The surface covered by our nanobody was a patchwork of helices and loops, with acidic side chains and lysines set among leucines and phenylalanines. It belonged to the protein translation factor SUI1 homolog from Thermococcus onnurineus.

The target sequence was: MPRIVNPLDEMLFKEVLKEQQRIRVYIEKARYGKLKTIIEGIDEKEFDLEDIAKKLKAKLACGGTVKKGRIELQGDHREKVKKLLADLGFSEDLIEIE

The starting nanobody, a VHH of 121 residues, was: QVQLVETGGGLVQPGGSLRLSCTASGFDFEFYTMHWVRQAPGKGLEWLSSINDEGDKTSYADSVKGRFTISRDNAKNTLYLQMNSLQPDDTAVYFCARTAVGSRSGKMDYWGQGTQVTVSS

Computed backbone of the complex, before any changes:
Amino acid sequence: MPRIVNPLDEMLFKEVLKEQQRIRVYIEKARYGKLKTIIEGIDEKEFDLEDIAKKLKAKLACGGTVKKGRIELQGDHREKVKKLLADLGFSEDLIEIE
Amino acid sequence: QVQLVETGGGLVQPGGSLRLSCTASGFDFEFYTMHWVRQAPGKGLEWLSSINDEGDKTSYADSVKGRFTISRDNAKNTLYLQMNSLQPDDTAVYFCARTAVGSRSGKMDYWGQGTQVTVSS
Repeated sequence: MPRIVNPLDEMLFKEVLKEQQRIRVYIEKARYGKLKTIIEGIDEKEFDLEDIAKKLKAKLACGGTVKKGRIELQGDHREKVKKLLADLGFSEDLIEIE
Repeated sequence: QVQLVETGGGLVQPGGSLRLSCTASGFDFEFYTMHWVRQAPGKGLEWLSSINDEGDKTSYADSVKGRFTISRDNAKNTLYLQMNSLQPDDTAVYFCARTAVGSRSGKMDYWGQGTQVTVSS
């Protein structure tokens, strides 16, 4: 059931709900010379990171996993991930590609 | 830009039926849990129904269960509410809304402008 129990919460829906989160996107080297894209900063208490990762993996046609509050995607996806996260409702202004 | 546009409202006699549509644009509709919510004159918002991203899990408020059916067509970016056995108490502005992908709270982050449904003799 949706949580529409406070009119002030409804007024805040005029802003993108995810606007205040700072999200870092960066590359780590994996074994055998491969790269992985790390997405860090999405609060797992508020968001199901496995669901977000599933949808990113589908859009990018890549593998990946969620570990300790981070989404890890196989390959270098820095060029696309910012747009994809924005399409999922995260503010581009709070997403840093490092 | 995210847009949700409701259509299909109107005047109907008690016991009648209406089908509301909500057309989505500016986002990947297929990824979002969607909701119908209404506001009767002088009243607060009342949640009616939700449907998950794939359309295979639905939920309903007790007040509309058995009379209203939520559905979606992801190929057409459209959410539907079939409303049967309408009564005067169903008179309200009806809104569609989305919940952010992955959200555990279920908070709705965008709403349509609403469509008026009036049930009267």

Every structure and binding outcome here was computed by a predictive model, and none was measured. Residues are numbered sequentially along each chain, without an antibody numbering scheme. All mutations were in the binder, and each mutant was made from, and compared with, the best design up to that point, which I call the working design.

We begin in CDR3 with Asp109Glu, where the original aspartate only grazed target Glu15. Compared with the working design, this mutation produced looser predicted binding. The mutant could not be placed reliably on the target, and so faint an original contact did not explain why an extra methylene mattered.

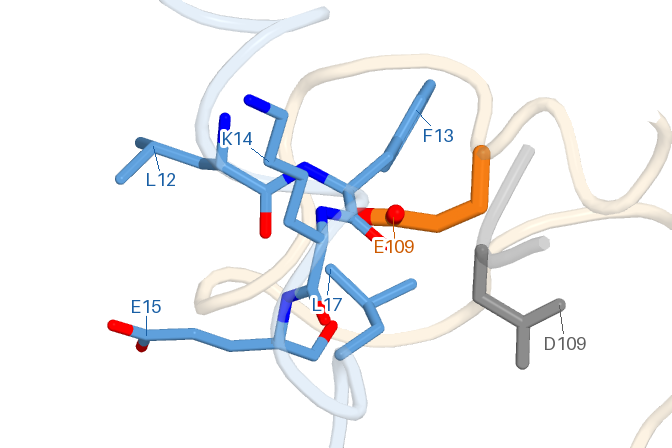
Asp109Glu is laid onto the earlier design's pose, with the old side chain in gray, the new one in orange, and target residues including Phe13, Lys14 and Glu15 in blue. Each close-up shows one of several predicted models, with close polar atoms joined by dashes; the text goes by what most predictions agree on, which may be fewer bonds.

Asp109Asn exchanged that same aspartate, at the fringe of target Glu15, for a neutral amide. The predicted effect on binding was detrimental, and no dependable pose emerged. Since neither keeping the charge nor keeping the size sufficed, the position may have needed both, and Asp109 stayed.

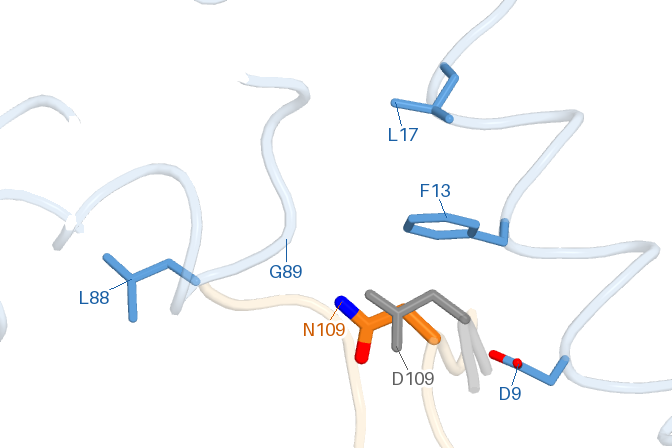
Asp109Asn is shown with target Asp9, Phe13 and Leu17.

In CDR1, Asp28Asn neutralized a residue that formed a salt bridge with target Lys59. With the asparagine present, the binder's modelled hold stayed about the same, and the mutation was not adopted. Asn28 merely brushed target Lys59 and Asp87, while binder Leu45 gained contact with target Leu8. The salt bridge was apparently worth little overall, perhaps because the binder's negative charge also lay near target Asp87.

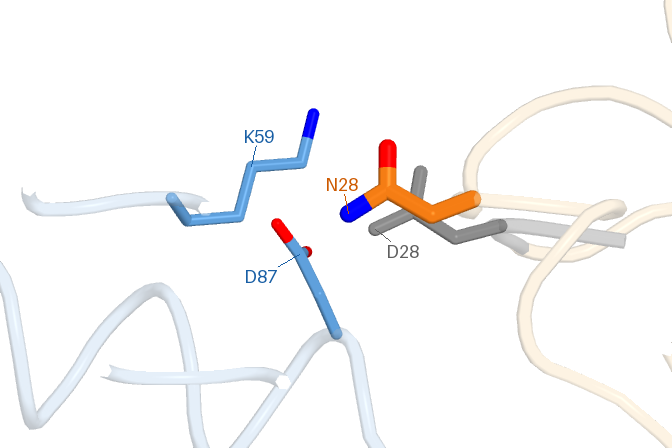
Asp28Asn appears beside target Lys59 and Asp87.

The next mutant combined Phe31Leu, Gly102Met, Arg104Met and Lys107Thr. In CDR1, Phe31 had rested against target Lys55 and Lys59. In CDR3, Gly102 had hydrogen-bonded to the backbone of target Asp48, Arg104 to the backbone of target Glu44, Glu46 and Phe47, and Lys107 had no regular partner. Judged against the working design, the predicted hold was looser. No clear pose resulted. Disturbed hydrogen bonding along the target's acidic loop was a plausible cause, although no single mutation could be blamed.

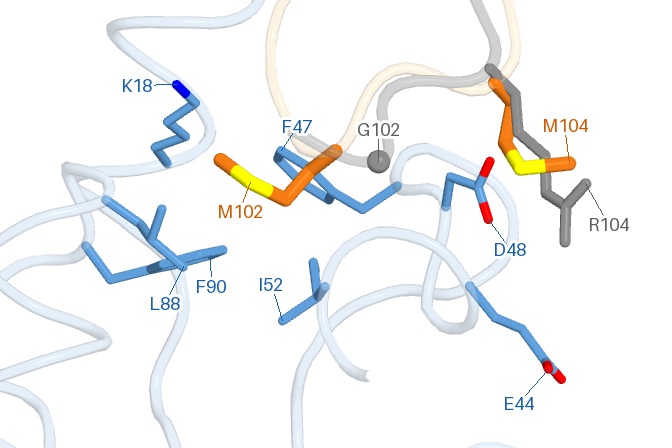
Gly102Met and Arg104Met are shown with target Glu44, Phe47 and Asp48.

Tyr32Met, Glu54Asn, Ser103Thr and Met108Phe spanned all three CDRs. Tyr32 had hydrogen-bonded to the backbone of target Asp87, Glu54 had skimmed target Lys54, Ser103 had skimmed target Glu46 and Phe47, and Met108 had made no lasting contact. Set against the working design, this mutant's computed binding was inferior. Its placement was uncertain, which left the cause unresolved.

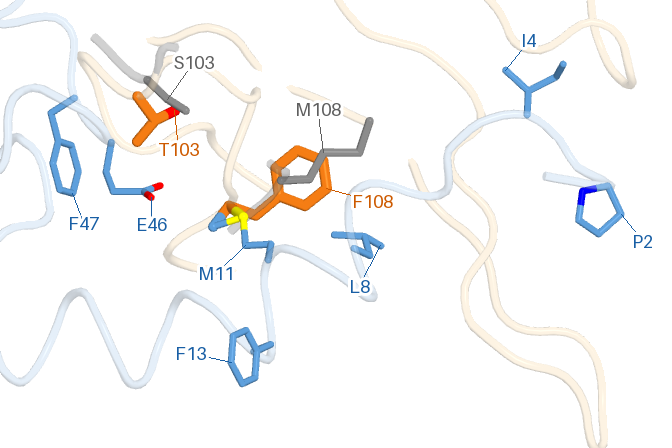
Ser103Thr and Met108Phe appear with target Leu8, Phe13, Glu46 and Phe47.

Asp28Ser, Gly102Tyr, Lys107Tyr and Met108Phe altered the aspartate paired with target Lys59, the glycine bonded to target Asp48, and two residues without steady partners. Together they produced looser predicted binding than the working design, with no trustworthy pose. Three new aromatic rings may have been hard for CDR3 to accommodate.

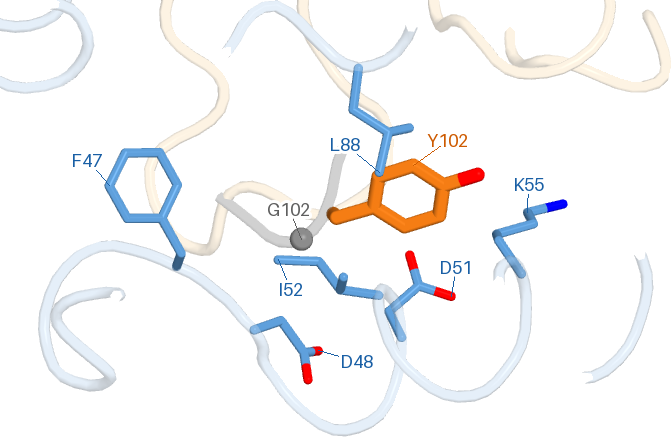
Gly102Tyr is shown among target Phe47, Asp48 and Ile52.

Asp28Leu, on its own, put a hydrophobic side chain in place of the salt bridge to target Lys59. The effect on predicted binding was favorable, and this mutant became the working design. Leu28 lay against target Lys59 and Asp87. Even charged residues offer methylene groups to pack against, and leucine probably used these better than aspartate or asparagine had.

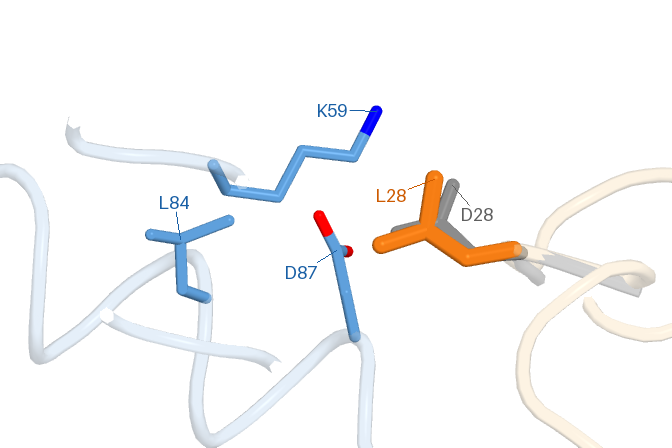
Asp28Leu appears with target Lys59, Leu84 and Asp87.

On that background came Phe31Tyr, Tyr32Thr, Arg98Asn and Tyr110Lys. Phe31 had leaned on target Lys55, Lys59 and Leu88, and Tyr32 had hydrogen-bonded to the target backbone from Asp87 to Gly89. In CDR3, Arg98 and Tyr110 had only grazed target Gly89 and Phe13, respectively. With these mutations present, the modelled hold loosened. The complex was poorly defined, so disruption of the CDR1 contacts was only a possible explanation.

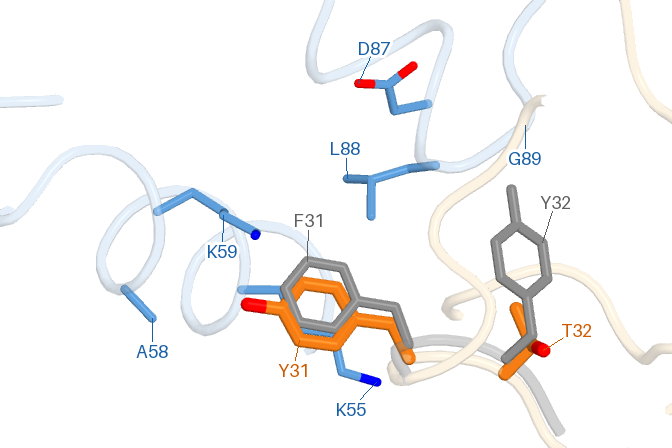
Phe31Tyr and Tyr32Thr are shown with target Lys55, Lys59, Asp87 and Leu88.

Val101Leu added a carbon to a CDR3 side chain nestled against target Lys55 and Leu88. Judged against the working design, the mutant's predicted hold was far looser, and it found no settled position. Both residues are hydrophobic, so shape was the likely issue, with leucine reaching further than this spot allowed.

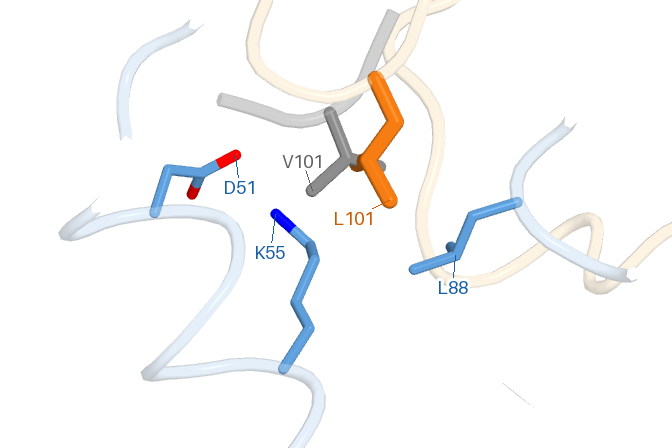
Val101Leu appears with target Asp51, Lys55 and Leu88.

Tyr32Leu replaced the CDR1 tyrosine that rested on target Leu88 and hydrogen-bonded to the backbone of target Asp87, Leu88 and Gly89. Set against the working design, its predicted binding was far superior, and it was carried forward with Leu28. Leu32 kept the packing against target Leu88 and gave up the hydrogen bonds. The binder shifted, bringing its Phe27 onto target Asp87, its Leu28 into a backbone hydrogen bond with that aspartate, and its Ala100 onto target Gly89. The smaller side chain seemingly let its neighbors settle closer.

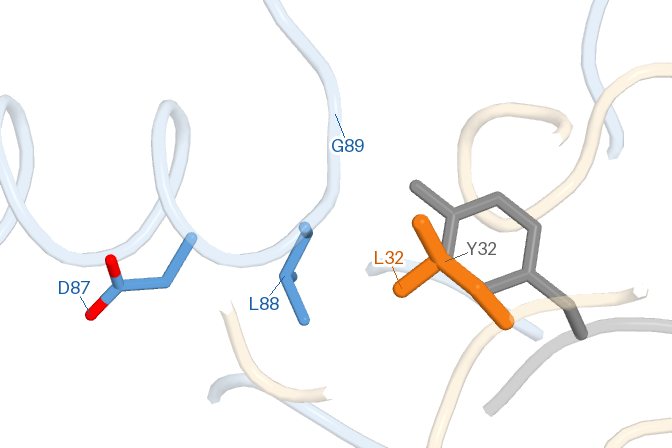
Tyr32Leu is shown with target Asp87, Leu88 and Gly89.

Gly26Leu, Leu28Tyr, Asp53Pro and Gly102Ala came together. Gly26 had just reached target Asp87, and Leu28 had lain against it and target Lys59. Asp53, in CDR2, had formed a salt bridge with target Lys55, while Gly102 had bonded to target Asp48. Compared with the working design, the set produced far looser predicted binding and no reliable pose. Removing two glycines and adding a proline may have restricted the loops' shapes, besides costing the salt bridge.

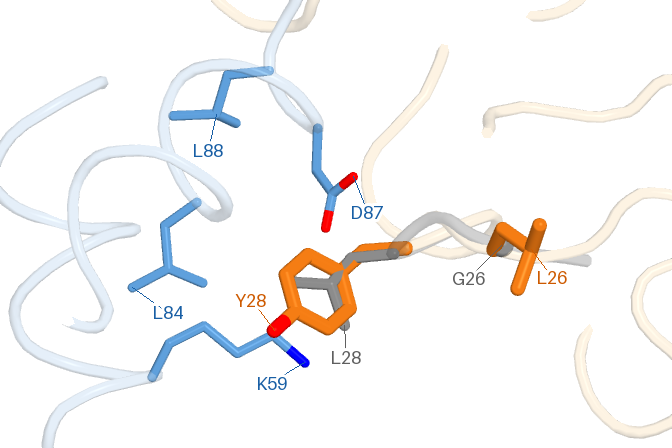
Leu28Tyr and Gly26Leu appear with target Lys59, Leu84 and Asp87.

Gly102Tyr was then made alone, at the glycine whose backbone paired with that of target Asp48. Its effect on computed binding was severely detrimental, and the mutant could not be positioned with confidence. Glycine permits close approaches and unusual backbone angles, and this pairing may have required either. That would fit the earlier mutants carrying methionine, tyrosine or alanine here.

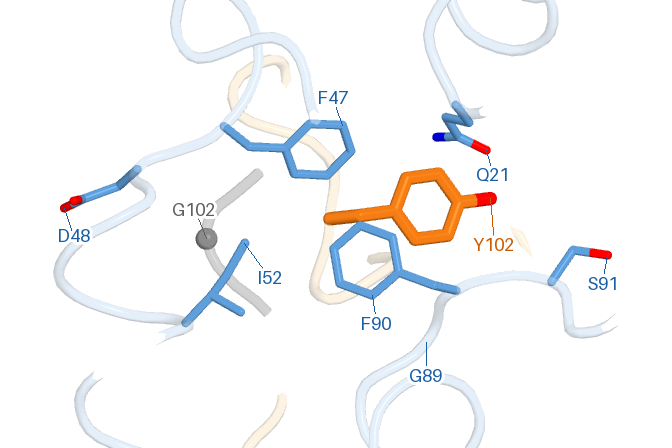
Gly102Tyr is laid onto the earlier design's pose, with target Phe47, Asp48 and Phe90.

Met108Phe, also alone, changed a CDR3 methionine in glancing contact with target Leu8. With the phenylalanine present, the predicted hold loosened. The ring did pack against target Leu12, so the contacts did not explain the loss, and gaining a contact was evidently no guarantee of a better design.

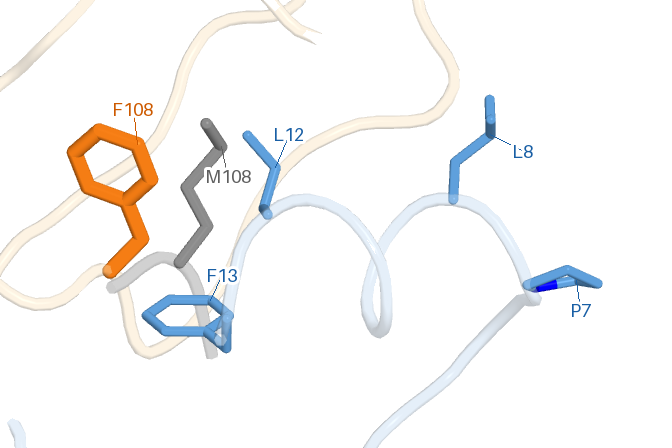
Met108Phe is shown with target Pro7, Leu8, Leu12 and Phe13.

Leu28Thr shortened the residue that lay against target Lys59 and Asp87 and shared a backbone hydrogen bond with the latter. Judged against the working design, the modelled hold was much looser. Thr28 retained the backbone bond, but the packing disappeared and the binder moved. As with aspartate and asparagine, a short polar side chain probably could not supply leucine's nonpolar surface.

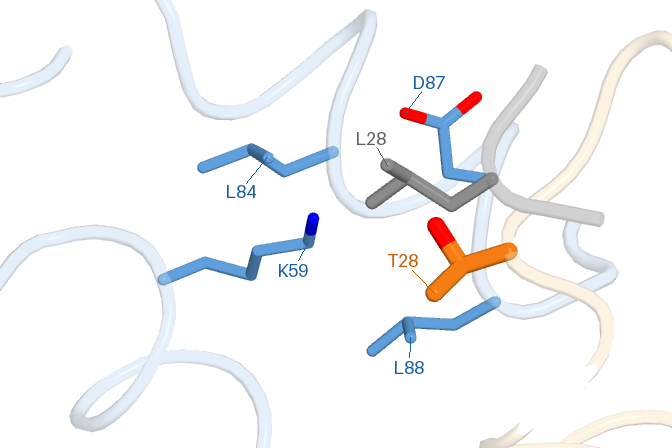
Leu28Thr appears with target Lys59, Asp87 and Leu88.

Phe31Val removed the ring that spanned target Lys55, Lys59 and Leu88. Set against the working design, this mutant's expected binding was inferior. The pose shifted, and Val31 reached only target Lys55. Valine was presumably too small to bridge both lysines and the leucine.

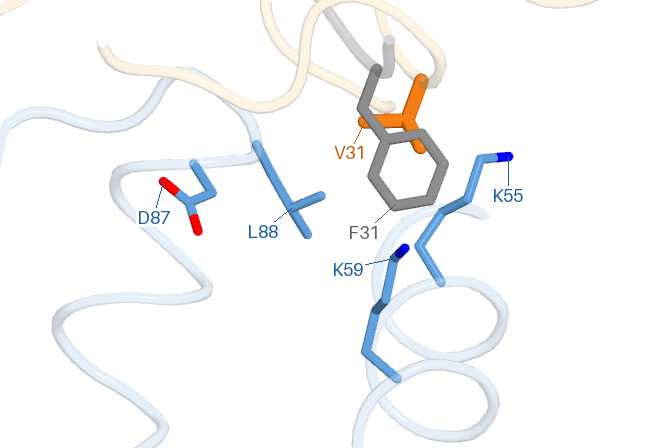
Phe31Val is shown with target Lys55, Lys59 and Leu88.

Phe31Gln replaced the same ring, accompanied by Ser50Leu and Lys57Tyr in CDR2 and Lys107Leu in CDR3, positions with no consistent target contact. Compared with the working design, they produced far looser predicted binding, without a well-defined complex. Losing the aromatic packing likely contributed, as it seemed to with valine, but the other mutations could have mattered too.

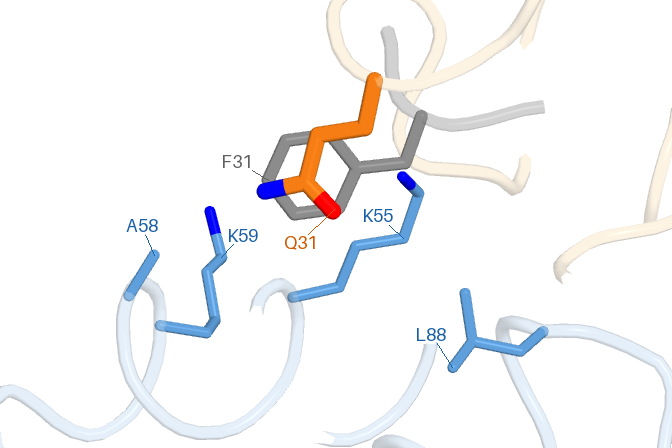
Phe31Gln appears with target Lys55, Ala58, Lys59 and Leu88.

Another mutant joined Ser59Lys in CDR2 to Ala100Val, Val101Ala and Lys107Arg in CDR3. Ala100 had touched target Gly89, and Val101 had sat among target Asp51, Ile52, Lys55 and Leu88, while the other two lacked steady partners. The effect on predicted binding was favorable, and all four entered the working design.

In the shifted pose, Val100 reached target Phe47, Gly89 and Phe90, while Ala101 kept the packing and backbone hydrogen bond with target Leu88. Arg107 lay against target Glu10, and the binder's Lys59 found no regular partner. Like charges also drew close, binder Arg107 to target Arg3 and binder Asp53 to target Asp51. Moving bulk from position 101 to 100 may have improved the fit against the target's phenylalanines, but none of these mutations was tested alone.

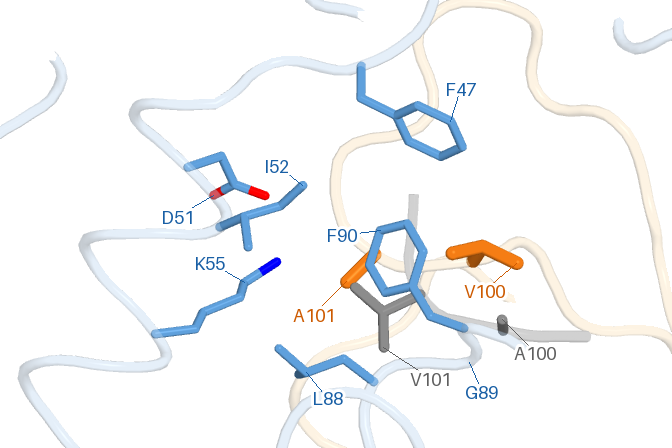
Val101Ala and Ala100Val are shown with target Phe47, Leu88, Gly89 and Phe90.

Arg107Tyr replaced the arginine resting on target Glu10 near target Arg3. With tyrosine present, the modelled hold was essentially unchanged, and the working design kept arginine. Tyr107 packed against target Arg3, Val5 and Phe13, and binder Leu45 gained contact with target Asn6. New packing and relief from repulsion may have roughly balanced the loss of the glutamate contact.

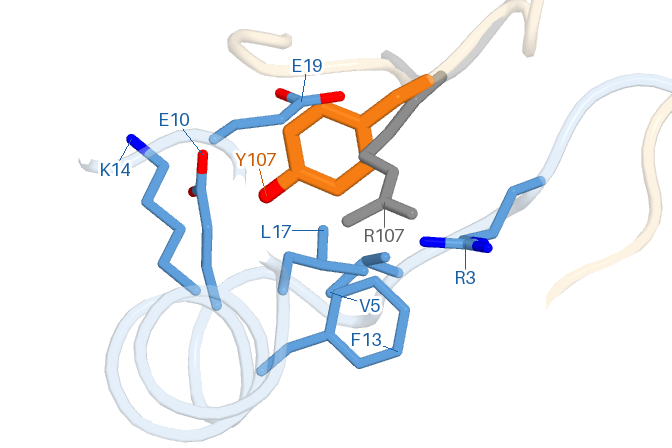
Arg107Tyr appears with target Arg3, Val5, Glu10 and Phe13.

Phe27Arg, Phe31Arg, Val100Asp and Ser103Asp introduced charges into CDR1 and CDR3. Phe27 had contacted target Asp87, Phe31 had covered target Lys55, Lys59 and Leu88, and Val100 and Ser103 had both met target Phe47. Judged against the working design, the predicted hold was far looser, and no convincing pose emerged. Lost packing and repulsion were both plausible, with arginine introduced near the target's lysines and aspartates beside its acidic loop.

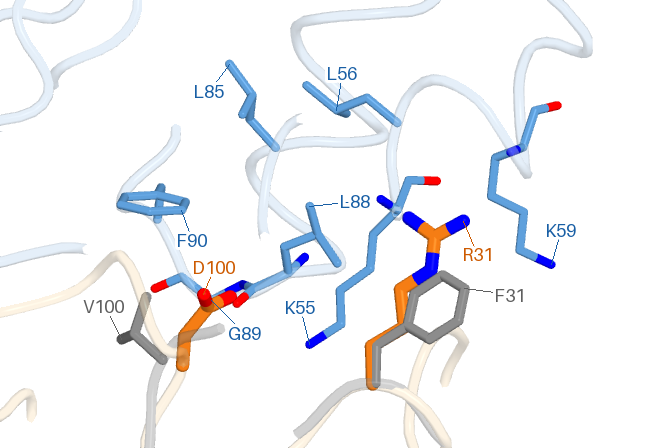
Phe31Arg and Val100Asp are laid onto the earlier design's pose, with target Lys55, Lys59, Leu88 and Phe90.

The best design of the series therefore carried Asp28Leu, Tyr32Leu, Ser59Lys, Ala100Val, Val101Ala and Lys107Arg. It ranked far above the start in predicted binding, and its interface was modelled with confidence.

Its sequence was: QVQLVETGGGLVQPGGSLRLSCTASGFLFEFLTMHWVRQAPGKGLEWLSSINDEGDKTKYADSVKGRFTISRDNAKNTLYLQMNSLQPDDTAVYFCARTVAGSRSGRMDYWGQGTQVTVSS

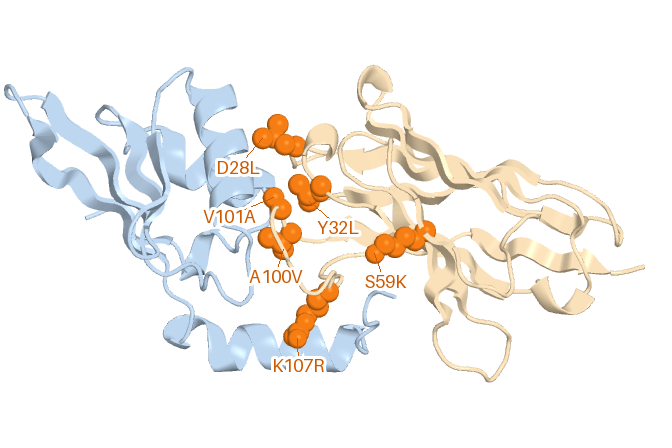
The whole final complex is shown with the target in pale blue, the binder in pale orange, and side chains that differ from the start as orange spheres.

So what did this target want from a binder? In CDR1, the predictions favored hydrophobic side chains of the appropriate size: leucine at 28 against target Lys59 and Asp87, phenylalanine at 31 across target Lys55, Lys59 and Leu88, and leucine at 32 on target Leu88. In CDR3, they favored glycine at 102 for backbone pairing with target Asp48 and, on the evidence of a combined mutant, valine at 100 beside alanine at 101. The best design also retained Arg104 along the target's acidic loop, Glu30 and Asp53 in salt bridges with target Lys59 and Lys55, and framework Leu45 and Trp111 on target Pro7, though none was varied alone. Binder position 107 accepted arginine or tyrosine about equally.

The predictions argued against short polar residues at binder position 28, a smaller side chain at 31, added bulk at 101 or 102, phenylalanine at 108, even conservative replacement of Asp109, and loading the packing positions with charge. On this highly charged surface, they favored close nonpolar packing, with residues small enough at the tight spots to let the two backbones meet.